Nanobody mutations against an FCP1 homology domain-containing protein

The binder covers a stretch of helix and the loop that follows it on the target, an FCP1 homology domain-containing protein from an Opitutae bacterium. The helix displays methionine and valine among polar side chains, and the loop carries several acidic residues.

Target sequence: MGKLVTFDFDDTLTLPIKDAEGFWVSGGSVPNEKTIATMKEISARGHEIAIVTSRICTEGSKSRINMFVMEHELPVERDTMFTNKEWKADVLEEMGSVLHFDDDKEELERIEAKGISVVEVPHPPGPRR

Starting nanobody sequence: DVQLQESGGGSVQAGGSLTLSCTASGLVSSIFMTGWYRQAPGKERELIATITRRGVTTYKDSVQGRFIITRDNTGDNTKSTVTLQMNRLKPEDTAVYYCNTLLLGRPGSTWGQGTRVTVSS

Structure prediction before any mutation:
Amino acid sequence: MGKLVTFDFDDTLTLPIKDAEGFWVSGGSVPNEKTIATMKEISARGHEIAIVTSRICTEGSKSRINMFVMEHELPVERDTMFTNKEWKADVLEEMGSVLHFDDDKEELERIEAKGISVVEVPHPPGPRR
Amino acid sequence: DVQLQESGGGSVQAGGSLTLSCTASGLVSSIFMTGWYRQAPGKERELIATITRRGVTTYKDSVQGRFIITRDNTGDNTKSTVTLQMNRLKPEDTAVYYCNTLLLGRPGSTWGQGTRVTVSS
């Protein structure tokens, strides 16, 4: 029947934004409409959706993500999994994820090495120092 | 589908408390998340609190520390009640309060009529 498909949050379900002066807005983002549409199509095909993030599990991060889930009606079926700055590959394997969407190439290499299929989500370069 | 009914609204002086209820009936086992929204006169409806199936709660900054969302899972399995305990109410909390749900793998239910809360100074 359905399989577990997982998505990163930052720069996967969101995109960075720039201010009127052309500088990246720290902490600011907009929904990534393409990735959200893909998630909804996968869910409509009967697959289970979950969000997995490397963010530290804080009240602020839980609030940001859950408000985003509710506001955009994301078809998630589990509470967000926080890896607290650890690599995702072992967690995804334990969860039984078969396909993972992420923007981070180093994460994707590790995940693919576990035999989990990956999709790299493109986005504009984020803030630089 | 899921049907929602809001209740518990009323008038209270600033500093007071009210408890709102959102009773869901129908396919309640498929509810993943319940959210409380409010719409003040002349403003857009805003999401202020959520609770997930496993009890994870979130709050908008303007209500954090004053409002408490909880879910009552007692009773029959055809109904689910989510409450919003509102403490230390301020005049700016005056609004019509609505609940809505997000179902597992699909959008939530239709908006109801809401329950009015009036906070006088």

Numbering runs sequentially along each chain and follows no antibody scheme. All structures here are computed, so every effect on binding is a prediction, not a measurement. The starting design is the first running best.

Round 1. The binder's Gly35 in CDR1 grazes target Met70. In CDR2, Thr58 rests against target Ser63 and Asn66, which Tyr59 flanks with light contact to Ser63 and Met67. What happens with G35Y, T58W and Y59H together? Prediction: The variant comes out far behind. It has no reliable placement on the target, so its contacts cannot be read. The added rings at 35 and 58 may be too bulky beside the helix, but no single mutation can be blamed.

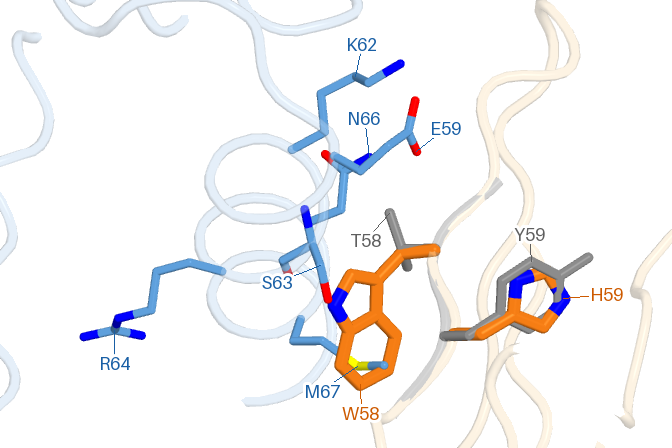
T58W and Y59H are overlaid on the earlier pose near target Ser63, Asn66 and Met67, with old side chains gray, new ones orange and target residues blue. The close-ups each come from a single predicted structure, whose polar contacts are dashed; the description keeps to bonds found in a majority of the models.

Round 2. Binder Phe32 in CDR1 lies against target Val76, Glu77 and Arg78. In CDR3, Leu102 meets target Val69, Met70 and Glu73, while Arg106 brushes Pro75. How do F32L, L102H and R106M fare? Prediction: They are predicted to weaken binding greatly, and the binder's position becomes uncertain. Losing a broad aromatic face and putting a polar ring against hydrophobic residues could both contribute, though the three effects cannot be separated.

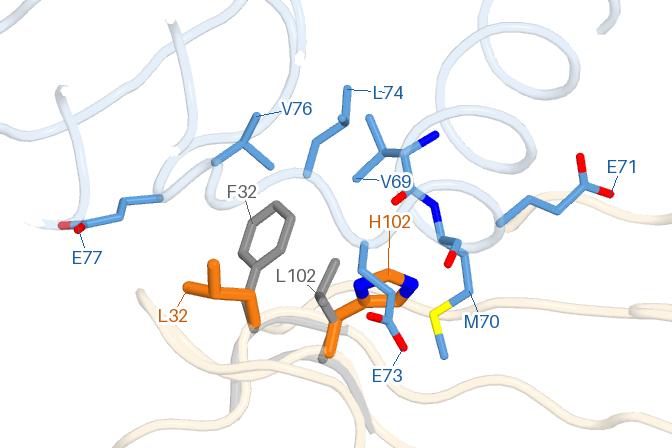
L102H and F32L are overlaid on the earlier pose, with target Val69, Met70, Glu73, Val76 and Glu77.

Round 3. In the binder's CDR3, Thr101 skims target Met70, Leu104 leans on Glu77, and the Gly105 backbone hydrogen-bonds to Ser43. What follows from T101L, L104R and G105N? Prediction: The modelled interface deteriorates. Leu101 still only skims Met70, and Arg104 makes scant contact with Glu77, with no salt bridge. Asn105 hydrogen-bonds to Glu77 in place of the Ser43 bond, which apparently does not offset the other changes.

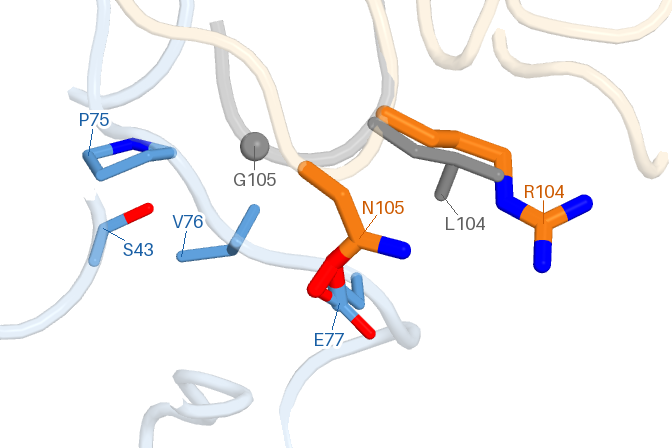
G105N and L104R are shown with target Ser43, Pro75, Val76 and Glu77.

Round 4. Binder Thr58 sits against target Ser63 and Asn66, Leu103 in CDR3 has no consistent target contact, and Leu104 meets Glu77. What do T58S, L103V and L104I do? Prediction: They are predicted to strengthen binding, and all three enter the running best. Ser58 now contacts Ser63 and Met67, Val103 still lacks a lasting contact, and Ile104 keeps Glu77. The smaller serine may fit the helix better, or the β-branched residues may steady CDR3, but the credit belongs to the set.

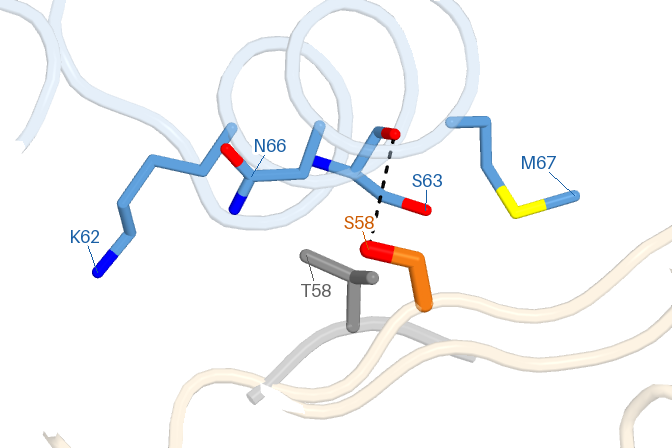
T58S is shown with target Lys62, Ser63, Asn66 and Met67.

Round 5. Binder Thr101 has only marginal contact with target Met70. What is the effect of T101D alone? Prediction: It is predicted to be very harmful, leaving no dependable binding arrangement. Aspartate may disturb the base of CDR3 or bring an unwelcome negative charge toward an acidic surface, but there are no trustworthy contacts to confirm either idea.

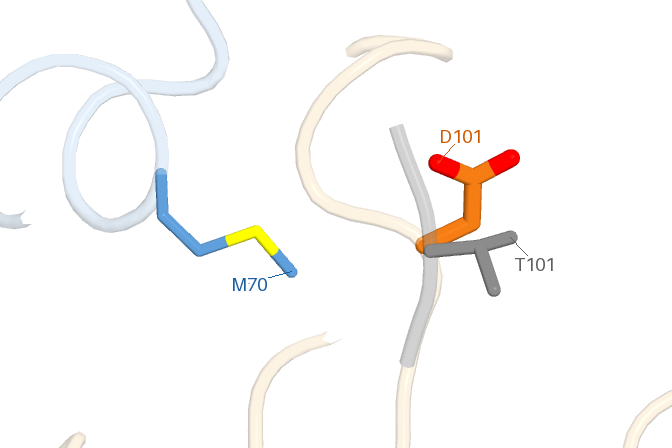
T101D is overlaid on the earlier pose beside target Met70.

Round 6. Ser109 in the binder's CDR3 hydrogen-bonds to target Glu73. What happens when S109G removes its side chain? Prediction: The variant comes out ahead and becomes the running best. Gly109 bonds to Glu73 through its backbone. The binder's framework Tyr37 also gains a hydrogen bond to the Met70 backbone, while its Asn100 now contacts Met70 and hydrogen-bonds to Glu73. Glycine's small size and flexibility probably let this region settle more closely on the target.

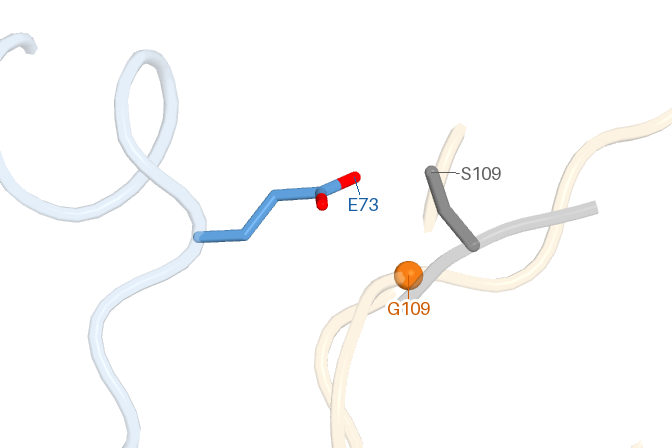
S109G is shown with target Glu73.

Round 7. Binder Leu102 nestles against target Val69, Met70 and Glu73. How does L102K change things? Prediction: The modelled interface deteriorates sharply. Lys102 retains Val69 and Met70 and hydrogen-bonds to the Leu74 backbone, but no longer lies against Glu73. Binder Asn100 loses its contacts with Met70 and Glu73, and Gly109 loses its bond to Glu73. A long, charged side chain seems to unsettle an arrangement that leucine supports.

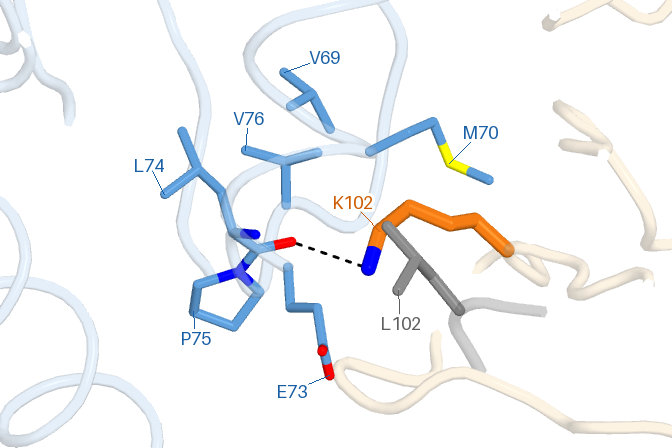
L102K is shown with target Val69, Met70, Glu73 and Leu74.

Round 8. Thr34 in the binder's CDR1 just reaches target Met70. What does T34R do? Prediction: It is predicted to weaken binding substantially. Arg34 has equally little contact with Met70, so the contacts do not explain the result. One possibility is that arginine fits poorly within the nanobody's own fold.

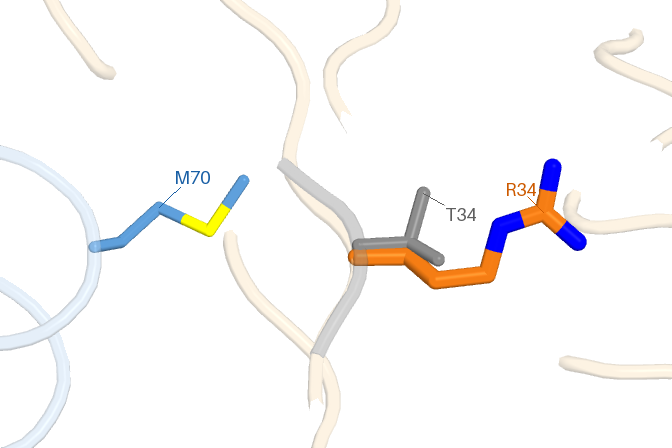
T34R is shown with target Met70.

Round 9. Thr50 in the binder's CDR2 presses against target Met70. How does T50Y fare? Prediction: It falls far behind, and the model cannot place the binder with confidence. Met70 is already surrounded by binder Met33, Tyr37, Leu47 and Leu102, so there is plausibly too little room for another large side chain.

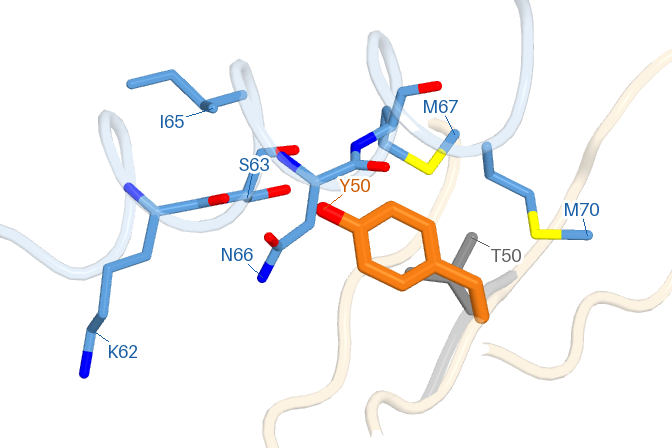
T50Y is overlaid on the earlier pose, with target Asn66, Met67 and Met70.

Round 10. Gly108 in the binder's CDR3 lies at the fringe of target Glu73. What comes of G108E? Prediction: It is predicted to be strongly harmful. Glu108 remains at that fringe, so the contacts offer little explanation. Repulsion between the glutamates, or the loss of a backbone shape that glycine permits, could account for the decline.

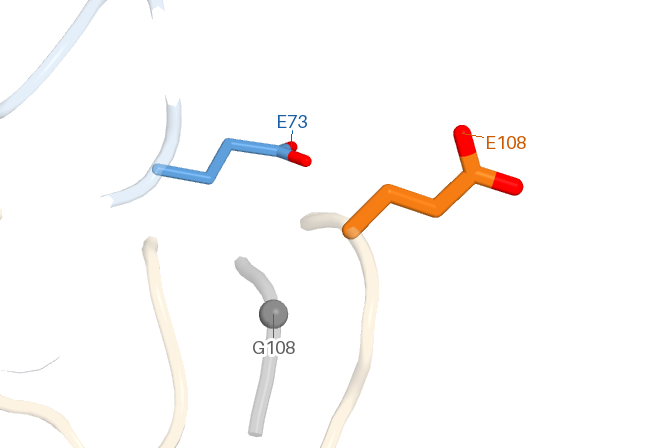
G108E is shown with target Glu73.

Round 11. Binder Phe32 covers target Val76, Glu77 and Arg78, Ser58 meets Ser63 and Met67, and the Gly109 backbone bonds to Glu73. What results from F32R, S58T and G109K? Prediction: The modelled interface deteriorates markedly. Arg32 only grazes Val76 and Glu77, and Thr58 returns to Ser63 and Asn66. Lys109 lies along Glu73, forms a salt bridge with it and hydrogen-bonds to the Met70 backbone, while binder Ile104 gains contact with Pro75. However, the Tyr37 hydrogen bond and Asn100's contacts with Met70 and Glu73 disappear. The gains apparently cannot repay these losses and the poorer coverage of the target loop.

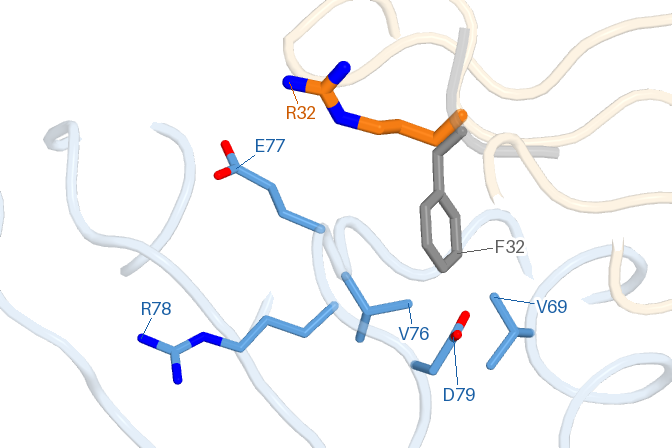
F32R is shown with target Val76, Glu77, Arg78 and Asp79.

Round 12. In the running best, binder Gly105 has only fleeting contact with target Glu77. What does G105N do on its own? Prediction: It is predicted to weaken binding. Asn105 adds no firm contact. The backbone of binder Tyr59 gains a hydrogen bond to target Ser63, but Tyr37 loses its bond to Met70, and Asn100 lets go of Met70 and Glu73. Replacing glycine may reshape CDR3 enough to shift the binder, which would also fit round 3.

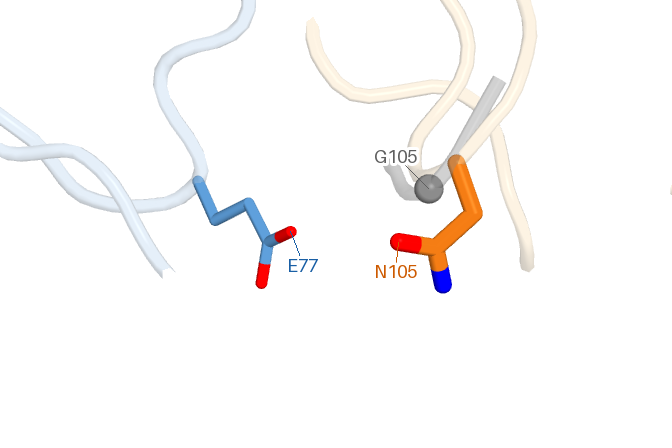
G105N is shown with target Glu77.

Round 13. Asn100 in the binder's CDR3 rests on target Met70 and hydrogen-bonds to Glu73. What is the outcome of N100R? Prediction: The variant comes out well behind. Arg100 contacts both residues and forms a salt bridge with Glu73, yet the hydrogen bonds from binder Tyr37 to Met70 and from Gly109 to Glu73 are lost. Arginine's length probably crowds a space that asparagine fits.

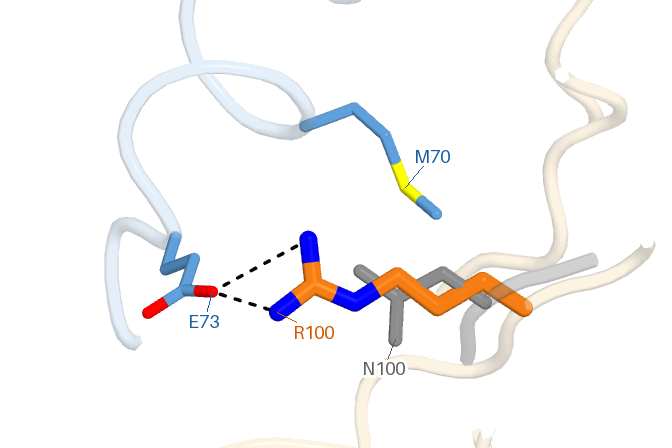
N100R is shown with target Met70 and Glu73.

Round 14. Binder Thr50 abuts target Met70, Val56 in CDR2 brushes Lys62 and Asn66, and Gly109 bonds to Glu73. How do T50F, V56W and G109N perform? Prediction: They are predicted to weaken binding severely. The binder adopts a different pose, with Phe50 against Val69 and Met70, Trp56 over Glu77, Arg78 and Asp79, and Asn109 without a stable contact. The larger side chains may not fit the earlier arrangement, in keeping with round 9, although their individual effects are unknown.

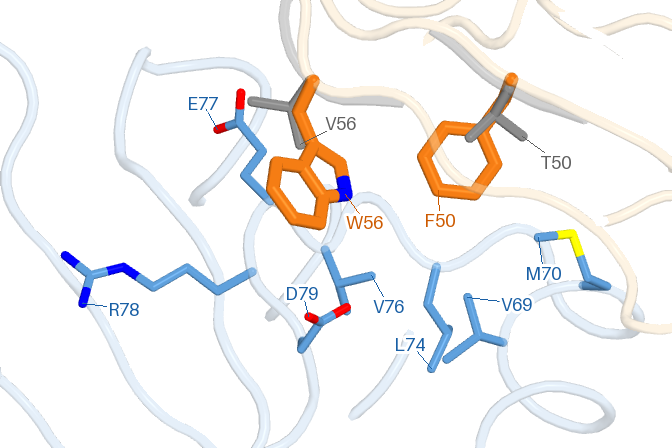
T50F and V56W are shown with the old binder overlaid on the new pose, near target Val69, Met70, Glu77, Arg78 and Asp79.

Round 15. Met33 in the binder's CDR1 spans target Asn66, Val69 and Met70, Ser58 meets Ser63 and Met67, and Ile104 leans on Glu77. What happens with M33V, S58Y and I104K? Prediction: The set is predicted to be very harmful, and no convincing pose emerges. Valine may be too short to replace methionine, tyrosine may crowd the helix, and lysine may lose isoleucine's packing, but none is tested alone.

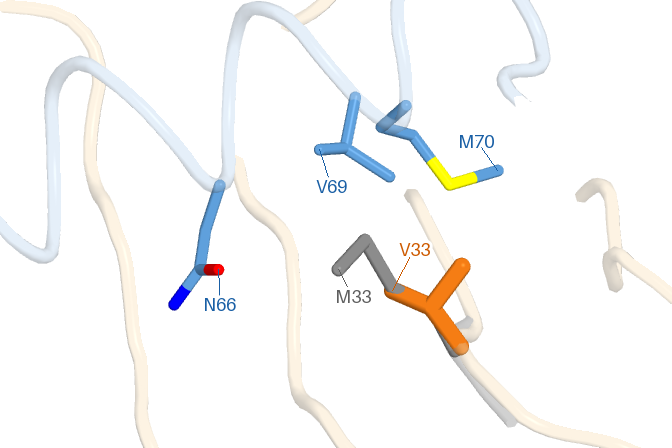
M33V is overlaid on the earlier pose, with target Asn66, Val69 and Met70.

The best design overall is the one from round 6, carrying T58S, L103V, L104I and S109G. It comes out far ahead of the starting design in the prediction, and its modelled interface is moderately confident.

Final nanobody sequence: DVQLQESGGGSVQAGGSLTLSCTASGLVSSIFMTGWYRQAPGKERELIATITRRGVTSYKDSVQGRFIITRDNTGDNTKSTVTLQMNRLKPEDTAVYYCNTLVIGRPGGTWGQGTRVTVSS

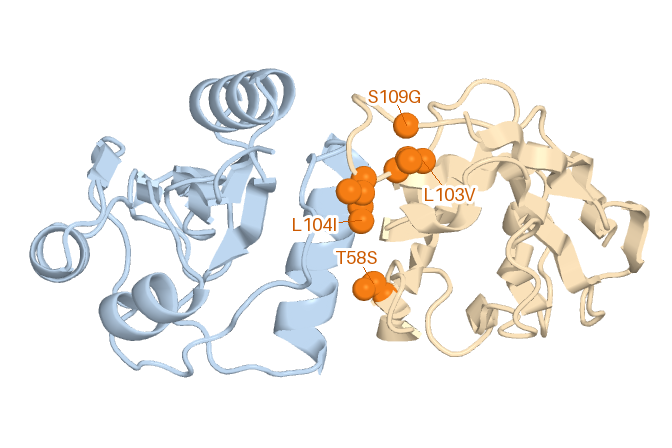
The final complex is shown with the target pale blue, the binder pale orange and the side chains that differ from the start as orange spheres.

The predictions favor a snug, largely hydrophobic enclosure for target Met70, built from binder Met33, Tyr37, Leu47, Thr50 and Leu102. Beside it, they favor a compact polar Asn100 and a glycine at 109, both hydrogen-bonded to target Glu73, with Tyr37 bonded to the Met70 backbone. Along the target loop, the best design keeps aromatic Phe32 over Val76, Glu77 and Arg78, aliphatic Ile104 against Glu77, and Arg54 in a salt bridge with Asp79. A small serine at 58 meets the helix. Support for the choices at 32, 33, 58 and 104 comes only from combined mutations, and Tyr37, Leu47 and Arg54 are never varied.

The predictions disfavor aromatic bulk at binder position 50 and possibly 58, acidic residues at 101 and 108, asparagine in place of Gly105, and long basic side chains at 34, 100 and 102. Although the target loop is acidic, the modelled binding favors preserving the close fit around Met70 and Glu73 over adding a salt bridge that disrupts it.